# Interface edits in a minibinder modeled against the LexA repressor

The starting design was an 88-residue helical minibinder modeled against the LexA repressor from Eubacteriales. All structures and effects on binding described here were computed, and none was tested experimentally.

Target sequence: MKLSALEQSTLDYIIETIDQQGYPPSVRDIQRALGFKSTSTVYHCLQRLDTEGYIHKEDGKSRTIRVLKMSDWTKTKVPIIGKVTAVVPILDVENYEGYVNFVADSIGCDQSNLFALKVSGPSMIEVGIMDGDVVIVDRRDWAEDGDIVVAMLGDEVMVRTFYRETGRVRLQPENRLMSPIYAEELSILGKVVACMRIY

Starting binder sequence: ESEAERRLRRVERRFERSLRRLVRRGEITERQRRRAERAARRIRRQFERVIDRLDPEDIEQVYEFALFVLIQLVKQGSENLSLLLTGR

The binder's third helix formed most of the interface. Its Val62, Phe65, Phe68, Val69 and Leu73 covered a largely nonpolar target surface including Pro79, Ile81, Ile90, Phe115, Met152 and Leu189. The second helix lay against the target's Leu91, Val93 and Glu94, and the binder's tail ran alongside the target's Val88 to Leu91.

Each mutant was compared with the working design, the best so far. Below, edited residues belong to the binder and their contact partners to the target.

## Arginine 53 to phenylalanine, aspartate 55 to tyrosine, glutamine 72 to methionine and leucine 83 to methionine

Arg53 hydrogen-bonded to the Glu94 backbone, Asp55 formed a salt bridge with Lys77, Gln72 lay against Ser187 and Leu189, and Leu83 touched Val88. The combination was predicted to be severely damaging, and no reliable binding arrangement emerged. Lost polar interactions may have contributed, but no edit could be singled out.

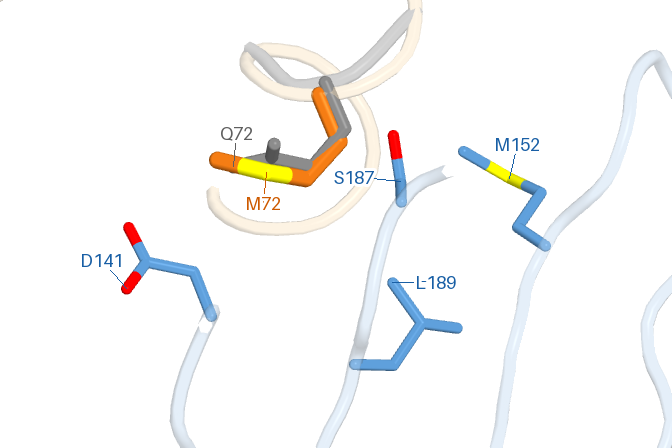
Glutamine 72 to methionine, with the old side chain gray, the new one orange and the target's Asp141, Met152, Ser187 and Leu189 blue. Dashes in these pictures mark polar contacts in a single prediction; the text follows the consensus of the predictions, so the two can differ.

## Leucine 85 to lysine

Leu85, in the tail, rested on Leu91. The edit was predicted to be tolerated, without gain, and was not retained. Lys85 formed a salt bridge with Asp92 and a backbone hydrogen bond with Leu91, which perhaps compensated for the lost nonpolar packing.

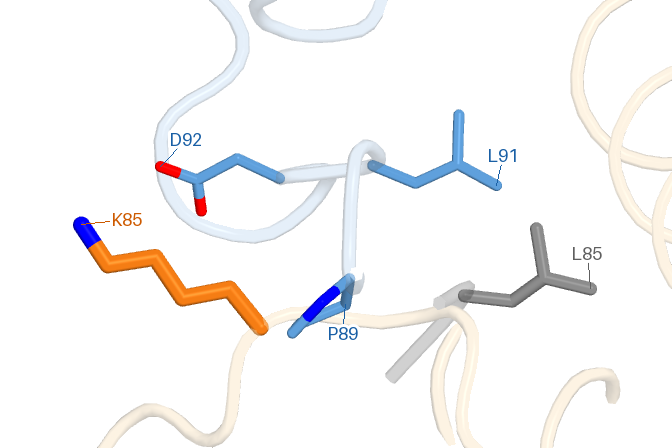
Leucine 85 to lysine near the target's Pro89, Leu91 and Asp92, with the old binder overlaid on the new pose.

## Aspartate 55 to glycine, valine 62 to methionine, phenylalanine 68 to tyrosine and glutamine 76 to asparagine

Asp55 paired with Lys77, Val62 contacted Pro79 and Ile81, Phe68 lay against Arg139, Arg140, Asp141 and Leu189, and Gln76 hydrogen-bonded to Ser187. Predicted binding was weaker. Met62 additionally reached Tyr96, Tyr68 hydrogen-bonded to the backbone of Arg140 and Ile188, and Asn76 kept the Ser187 bond. Gly55 lost the salt bridge, one possible cost among several.

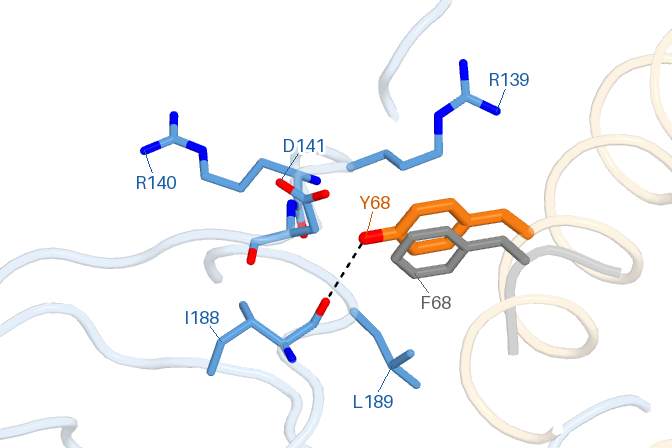
Phenylalanine 68 to tyrosine beside the target's Arg139, Arg140, Asp141, Ile188 and Leu189.

## Alanine 66 to serine, phenylalanine 68 to serine, leucine 84 to glutamate and threonine 86 to glutamate

Ala66 and Thr86 only grazed Leu91 and Pro89, respectively. Phe68 occupied its site between Arg139 and Leu189, while Leu84 contacted Val88, Met152 and Val157 and bonded to Ile90 through the backbone. This mutant was computed to be highly unfavorable and could not be placed reliably. Exchanging large nonpolar side chains for polar ones plausibly removed important packing.

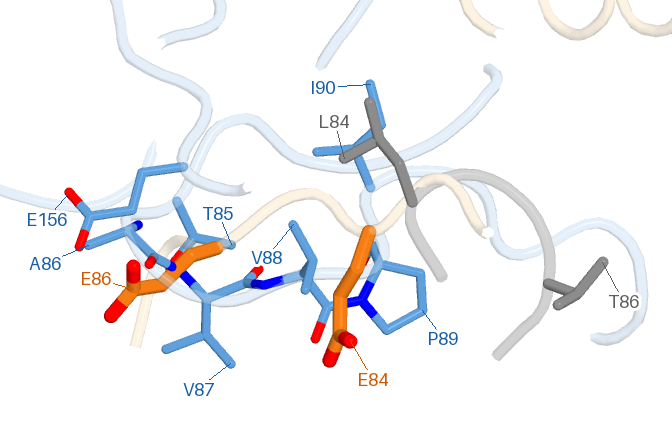
Leucine 84 to glutamate and threonine 86 to glutamate near the target's Val88, Pro89 and Ile90, with the mutant overlaid on the earlier pose.

## Aspartate 58 to asparagine and glutamine 76 to histidine

Asp58 formed a salt bridge with Lys77, and Gln76 bonded to Ser187. Predicted binding was essentially unchanged, so the starting design stayed in place. His76 preserved the hydrogen bond, whereas Asn58 made only glancing contacts, suggesting that its former charge was dispensable.

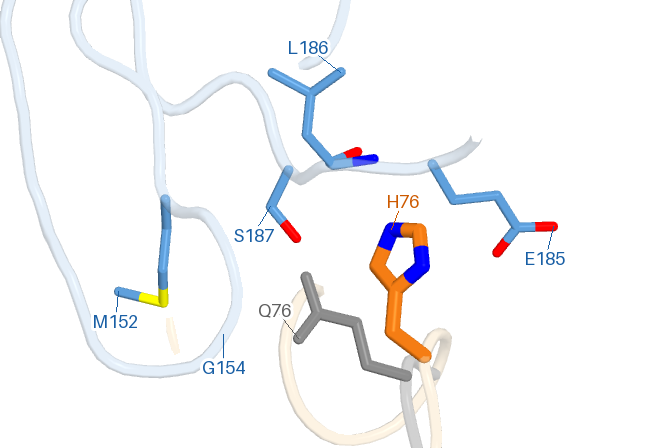
Glutamine 76 to histidine near the target's Met152, Gly154 and Ser187.

## Glutamine 46 to arginine

Gln46, in the second helix, brushed Val93. The edit was predicted to be advantageous, and this mutant became the working design. Arg46 touched Asp92 and Val93 only lightly, but a positive charge may have suited the acidic Asp92 and Glu94. Elsewhere, the binder's Lys75 gained a salt bridge with the target's Asp141.

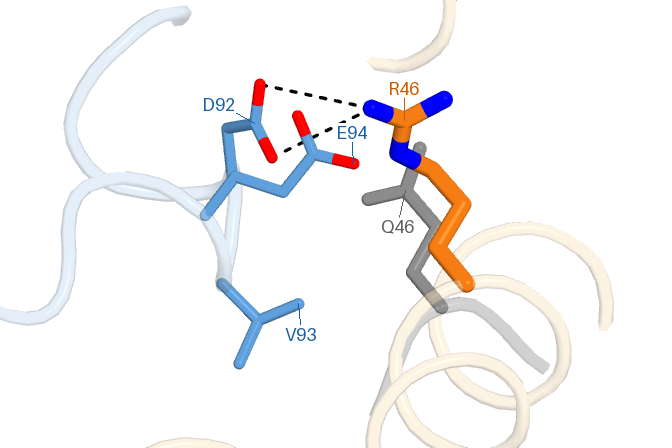
Glutamine 46 to arginine beside the target's Asp92, Val93 and Glu94.

## Glutamine 61 to phenylalanine, glutamate 64 to glycine, alanine 66 to leucine and glutamine 76 to leucine

Gln61 contacted Pro79 and hydrogen-bonded to the Leu114 backbone, Glu64 paired with Arg139, Ala66 grazed Leu91, and Gln76 bonded to Ser187 and the Met152 backbone. Predicted binding was much weaker, with no dependable pose. The new side chains could not supply those polar bonds, and glycine may also have destabilized the helix.

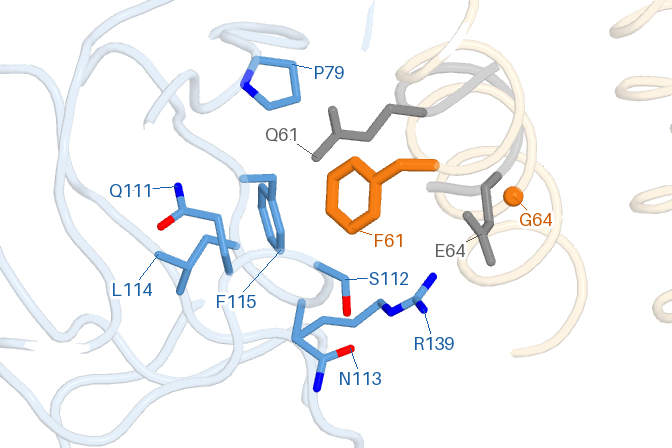
Glutamine 61 to phenylalanine and glutamate 64 to glycine near the target's Pro79, Leu114 and Arg139.

## Glutamine 61 to phenylalanine

Here Gln61, with its Pro79 contact and Leu114 bond, was replaced alone. The edit was computed to be unfavorable. Phe61 still touched Pro79 but lost the hydrogen bond, and the binder's Glu64 no longer packed against Arg139. The ring may have been too bulky for this site.

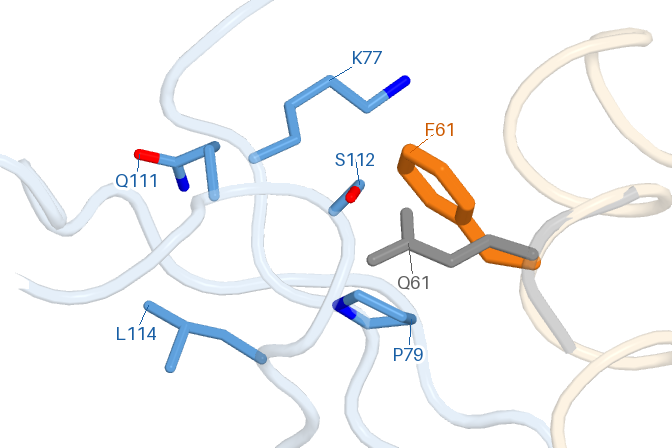
Glutamine 61 to phenylalanine near the target's Lys77, Pro79 and Leu114.

## Glutamate 64 to tyrosine and valine 69 to leucine

Glu64 paired with Arg139, and Val69 sat against Leu91 and Leu189. Together the edits were predicted to be strongly damaging. The binder shifted, Tyr64 replaced the salt bridge with a hydrogen bond, and Leu69 contacted Ile90 instead of Leu91. Either the lost charge or the added bulk could have been responsible.

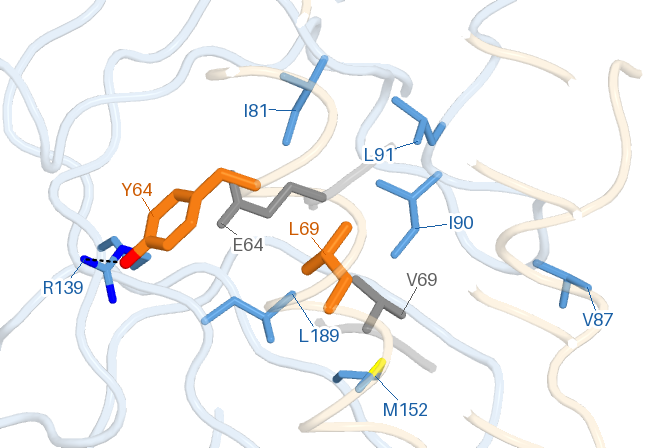
Valine 69 to leucine and glutamate 64 to tyrosine near the target's Ile90, Leu91, Arg139 and Leu189.

## Glutamine 61 to alanine and leucine 83 to alanine

Gln61 engaged Pro79 and Leu114, while Leu83 now only skimmed Val88. The pair was computed to be neutral and was not adopted. Ala61 scarcely reached Pro79, and Ala83 made no stable contact. The Leu114 bond therefore appeared expendable, supporting bulk as the difficulty with phenylalanine.

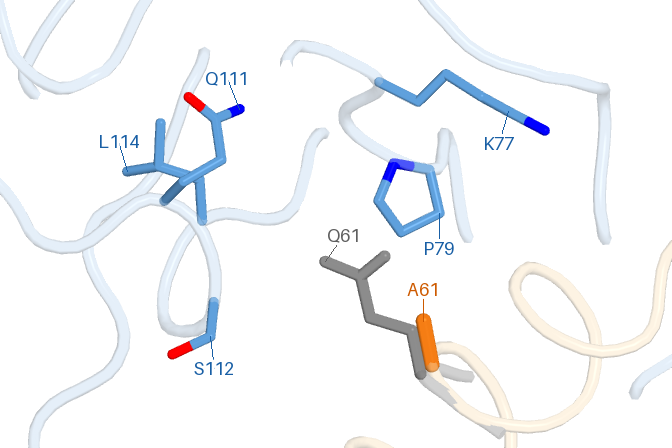
Glutamine 61 to alanine near the target's Lys77, Pro79 and Leu114.

## Isoleucine 43 to leucine, leucine 54 to isoleucine, glutamine 61 to isoleucine and threonine 86 to proline

Ile43 grazed Leu91, Leu54 rested on Tyr96, Gln61 engaged Pro79 and Leu114, and Thr86 had no consistent partner. Predicted binding was stronger, and all four edits entered the working design. In a shifted pose, Leu43 had no lasting contact, Ile54 kept Tyr96, Ile61 lay on Pro79, and Pro86 met Pro89 and Asp92. Compact nonpolar packing or a stiffer tail may have helped, although the contributions were not separated.

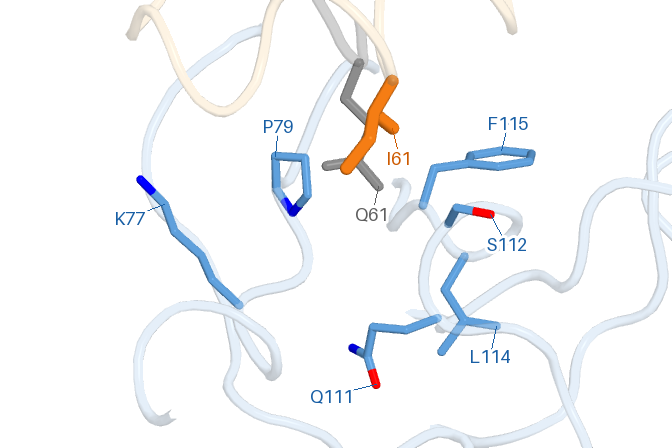
Glutamine 61 to isoleucine near the target's Pro79, Leu114 and Phe115.

## Leucine 85 to glutamine

Leu85 now both packed against Leu91 and shared a backbone hydrogen bond with it. Its replacement was computed to be very unfavorable. Gln85 held no stable contact, suggesting that the tail had lost an anchor. Unlike the lysine tolerated in the starting design, glutamine could not compensate with a salt bridge to Asp92.

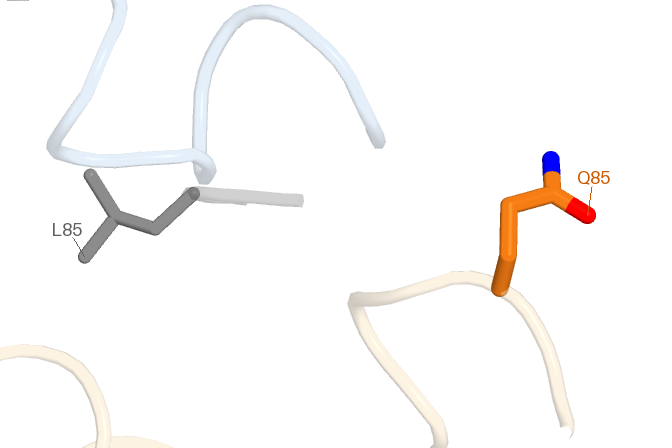
Leucine 85 to glutamine, with the old binder overlaid on the new pose and no target residue close enough to draw.

## Aspartate 58 to valine

Asp58 now lay against Pro79 and Tyr96 and hydrogen-bonded to the latter. The edit was predicted to be tolerated but brought no advantage and was set aside. Val58 contacted Lys77, Pro79 and Tyr96, again suggesting that this position did not require an acid.

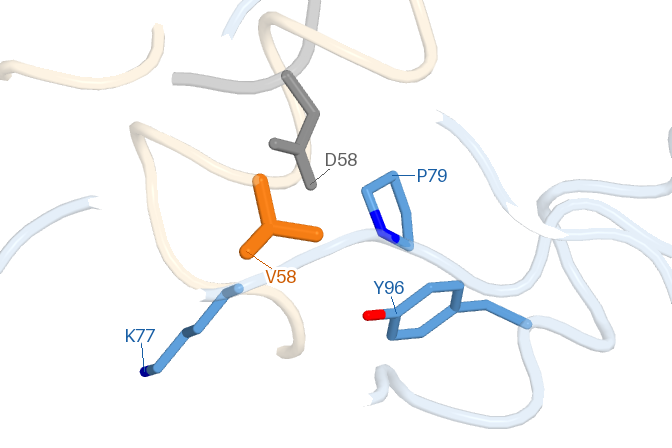
Aspartate 58 to valine beside the target's Lys77, Pro79 and Tyr96.

## Phenylalanine 47 to histidine and aspartate 58 to proline

Phe47 had no persistent target contact in this pose, while Asp58 engaged Pro79 and Tyr96. The mutant was predicted to bind more weakly. The binder moved, placing His47 on Val93 and Pro58 against Trp73 and Tyr96. These contacts did not explain the decline.

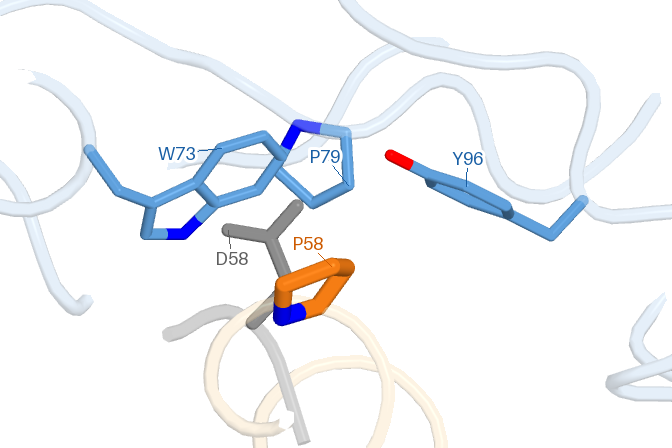
Aspartate 58 to proline near the target's Trp73, Pro79 and Tyr96, with the old binder overlaid on the new pose.

## Phenylalanine 68 to tryptophan

Phe68 lay against Arg139, Arg140, Asp141 and Leu189. This single edit was predicted to be severely damaging. Trp68 lost Asp141 and the pose shifted, suggesting that the site could not comfortably hold the larger ring system.

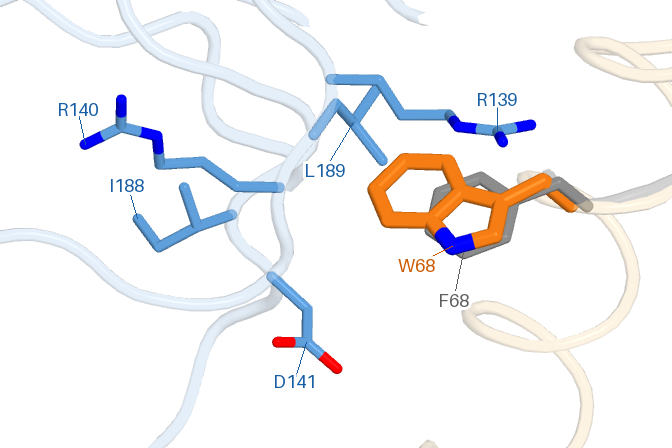
Phenylalanine 68 to tryptophan near the target's Arg139, Arg140, Asp141 and Leu189, with the old binder overlaid on the new pose.

## Aspartate 58 to proline and serine 78 to glutamate

Asp58 engaged Pro79 and Tyr96, and Ser78, in a loop, had no regular partner. The combination was computed to be favorable and was carried forward. The pose shifted, Pro58 packed against Lys77 and Tyr96, and the binder's Arg46 gained a salt bridge with Asp92. Glu78 made no stable contact. Proline may have suited the start of the third helix, but its opposite outcome alongside His47 left its own contribution uncertain.

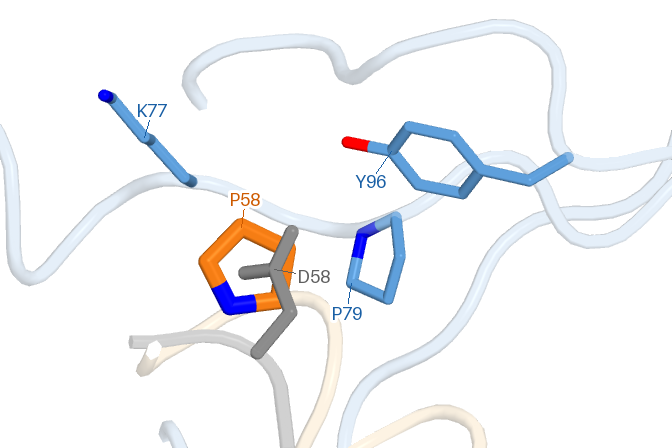
Aspartate 58 to proline beside the target's Lys77, Pro79 and Tyr96.

## Final design

The last mutant was the best overall, with a confidently modeled interface and much stronger predicted binding than the start. It carried the new residues Leu43, Arg46, Ile54, Pro58, Ile61, Glu78 and Pro86.

Final binder sequence: ESEAERRLRRVERRFERSLRRLVRRGEITERQRRRAERAARRLRRRFERVIDRIDPEPIEIVYEFALFVLIQLVKQGEENLSLLLPGR

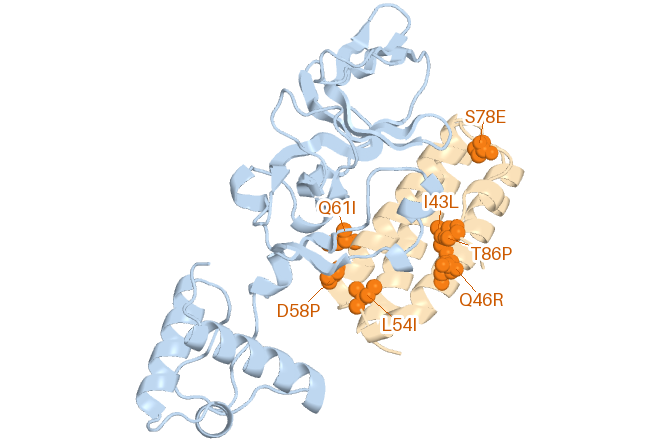
The final complex, with the target pale blue, the binder pale orange and side chains differing from the start as orange spheres.

## What the predictions favored

The predictions favored a nonpolar face on the binder's third helix: Val62 against the target's Pro79 and Tyr96, Phe65 against Ile81, Ile90 and Phe115, Phe68 and Val69 against Leu189, and Leu73 against Met152. Phe65 and Leu73 were never varied, so their roles rested on contacts alone. Binder position 61 accepted compact side chains beside the target's Pro79, and position 58 accepted uncharged ones.

Complementary polar groups bordered this face. The binder's Arg46 met the target's Asp92 and Glu94, Asp55 met Lys77, Glu64 met Arg139, Lys75 met Asp141, and Gln76 met Ser187. Of these, only Arg46 had its benefit isolated.

The clearest choices to avoid were phenylalanine at binder position 61, tryptophan at 68 and, in the Pro86 background, glutamine at 85. Every mutant that replaced Asp55 or Glu64 also had weaker predicted binding, although each carried other edits.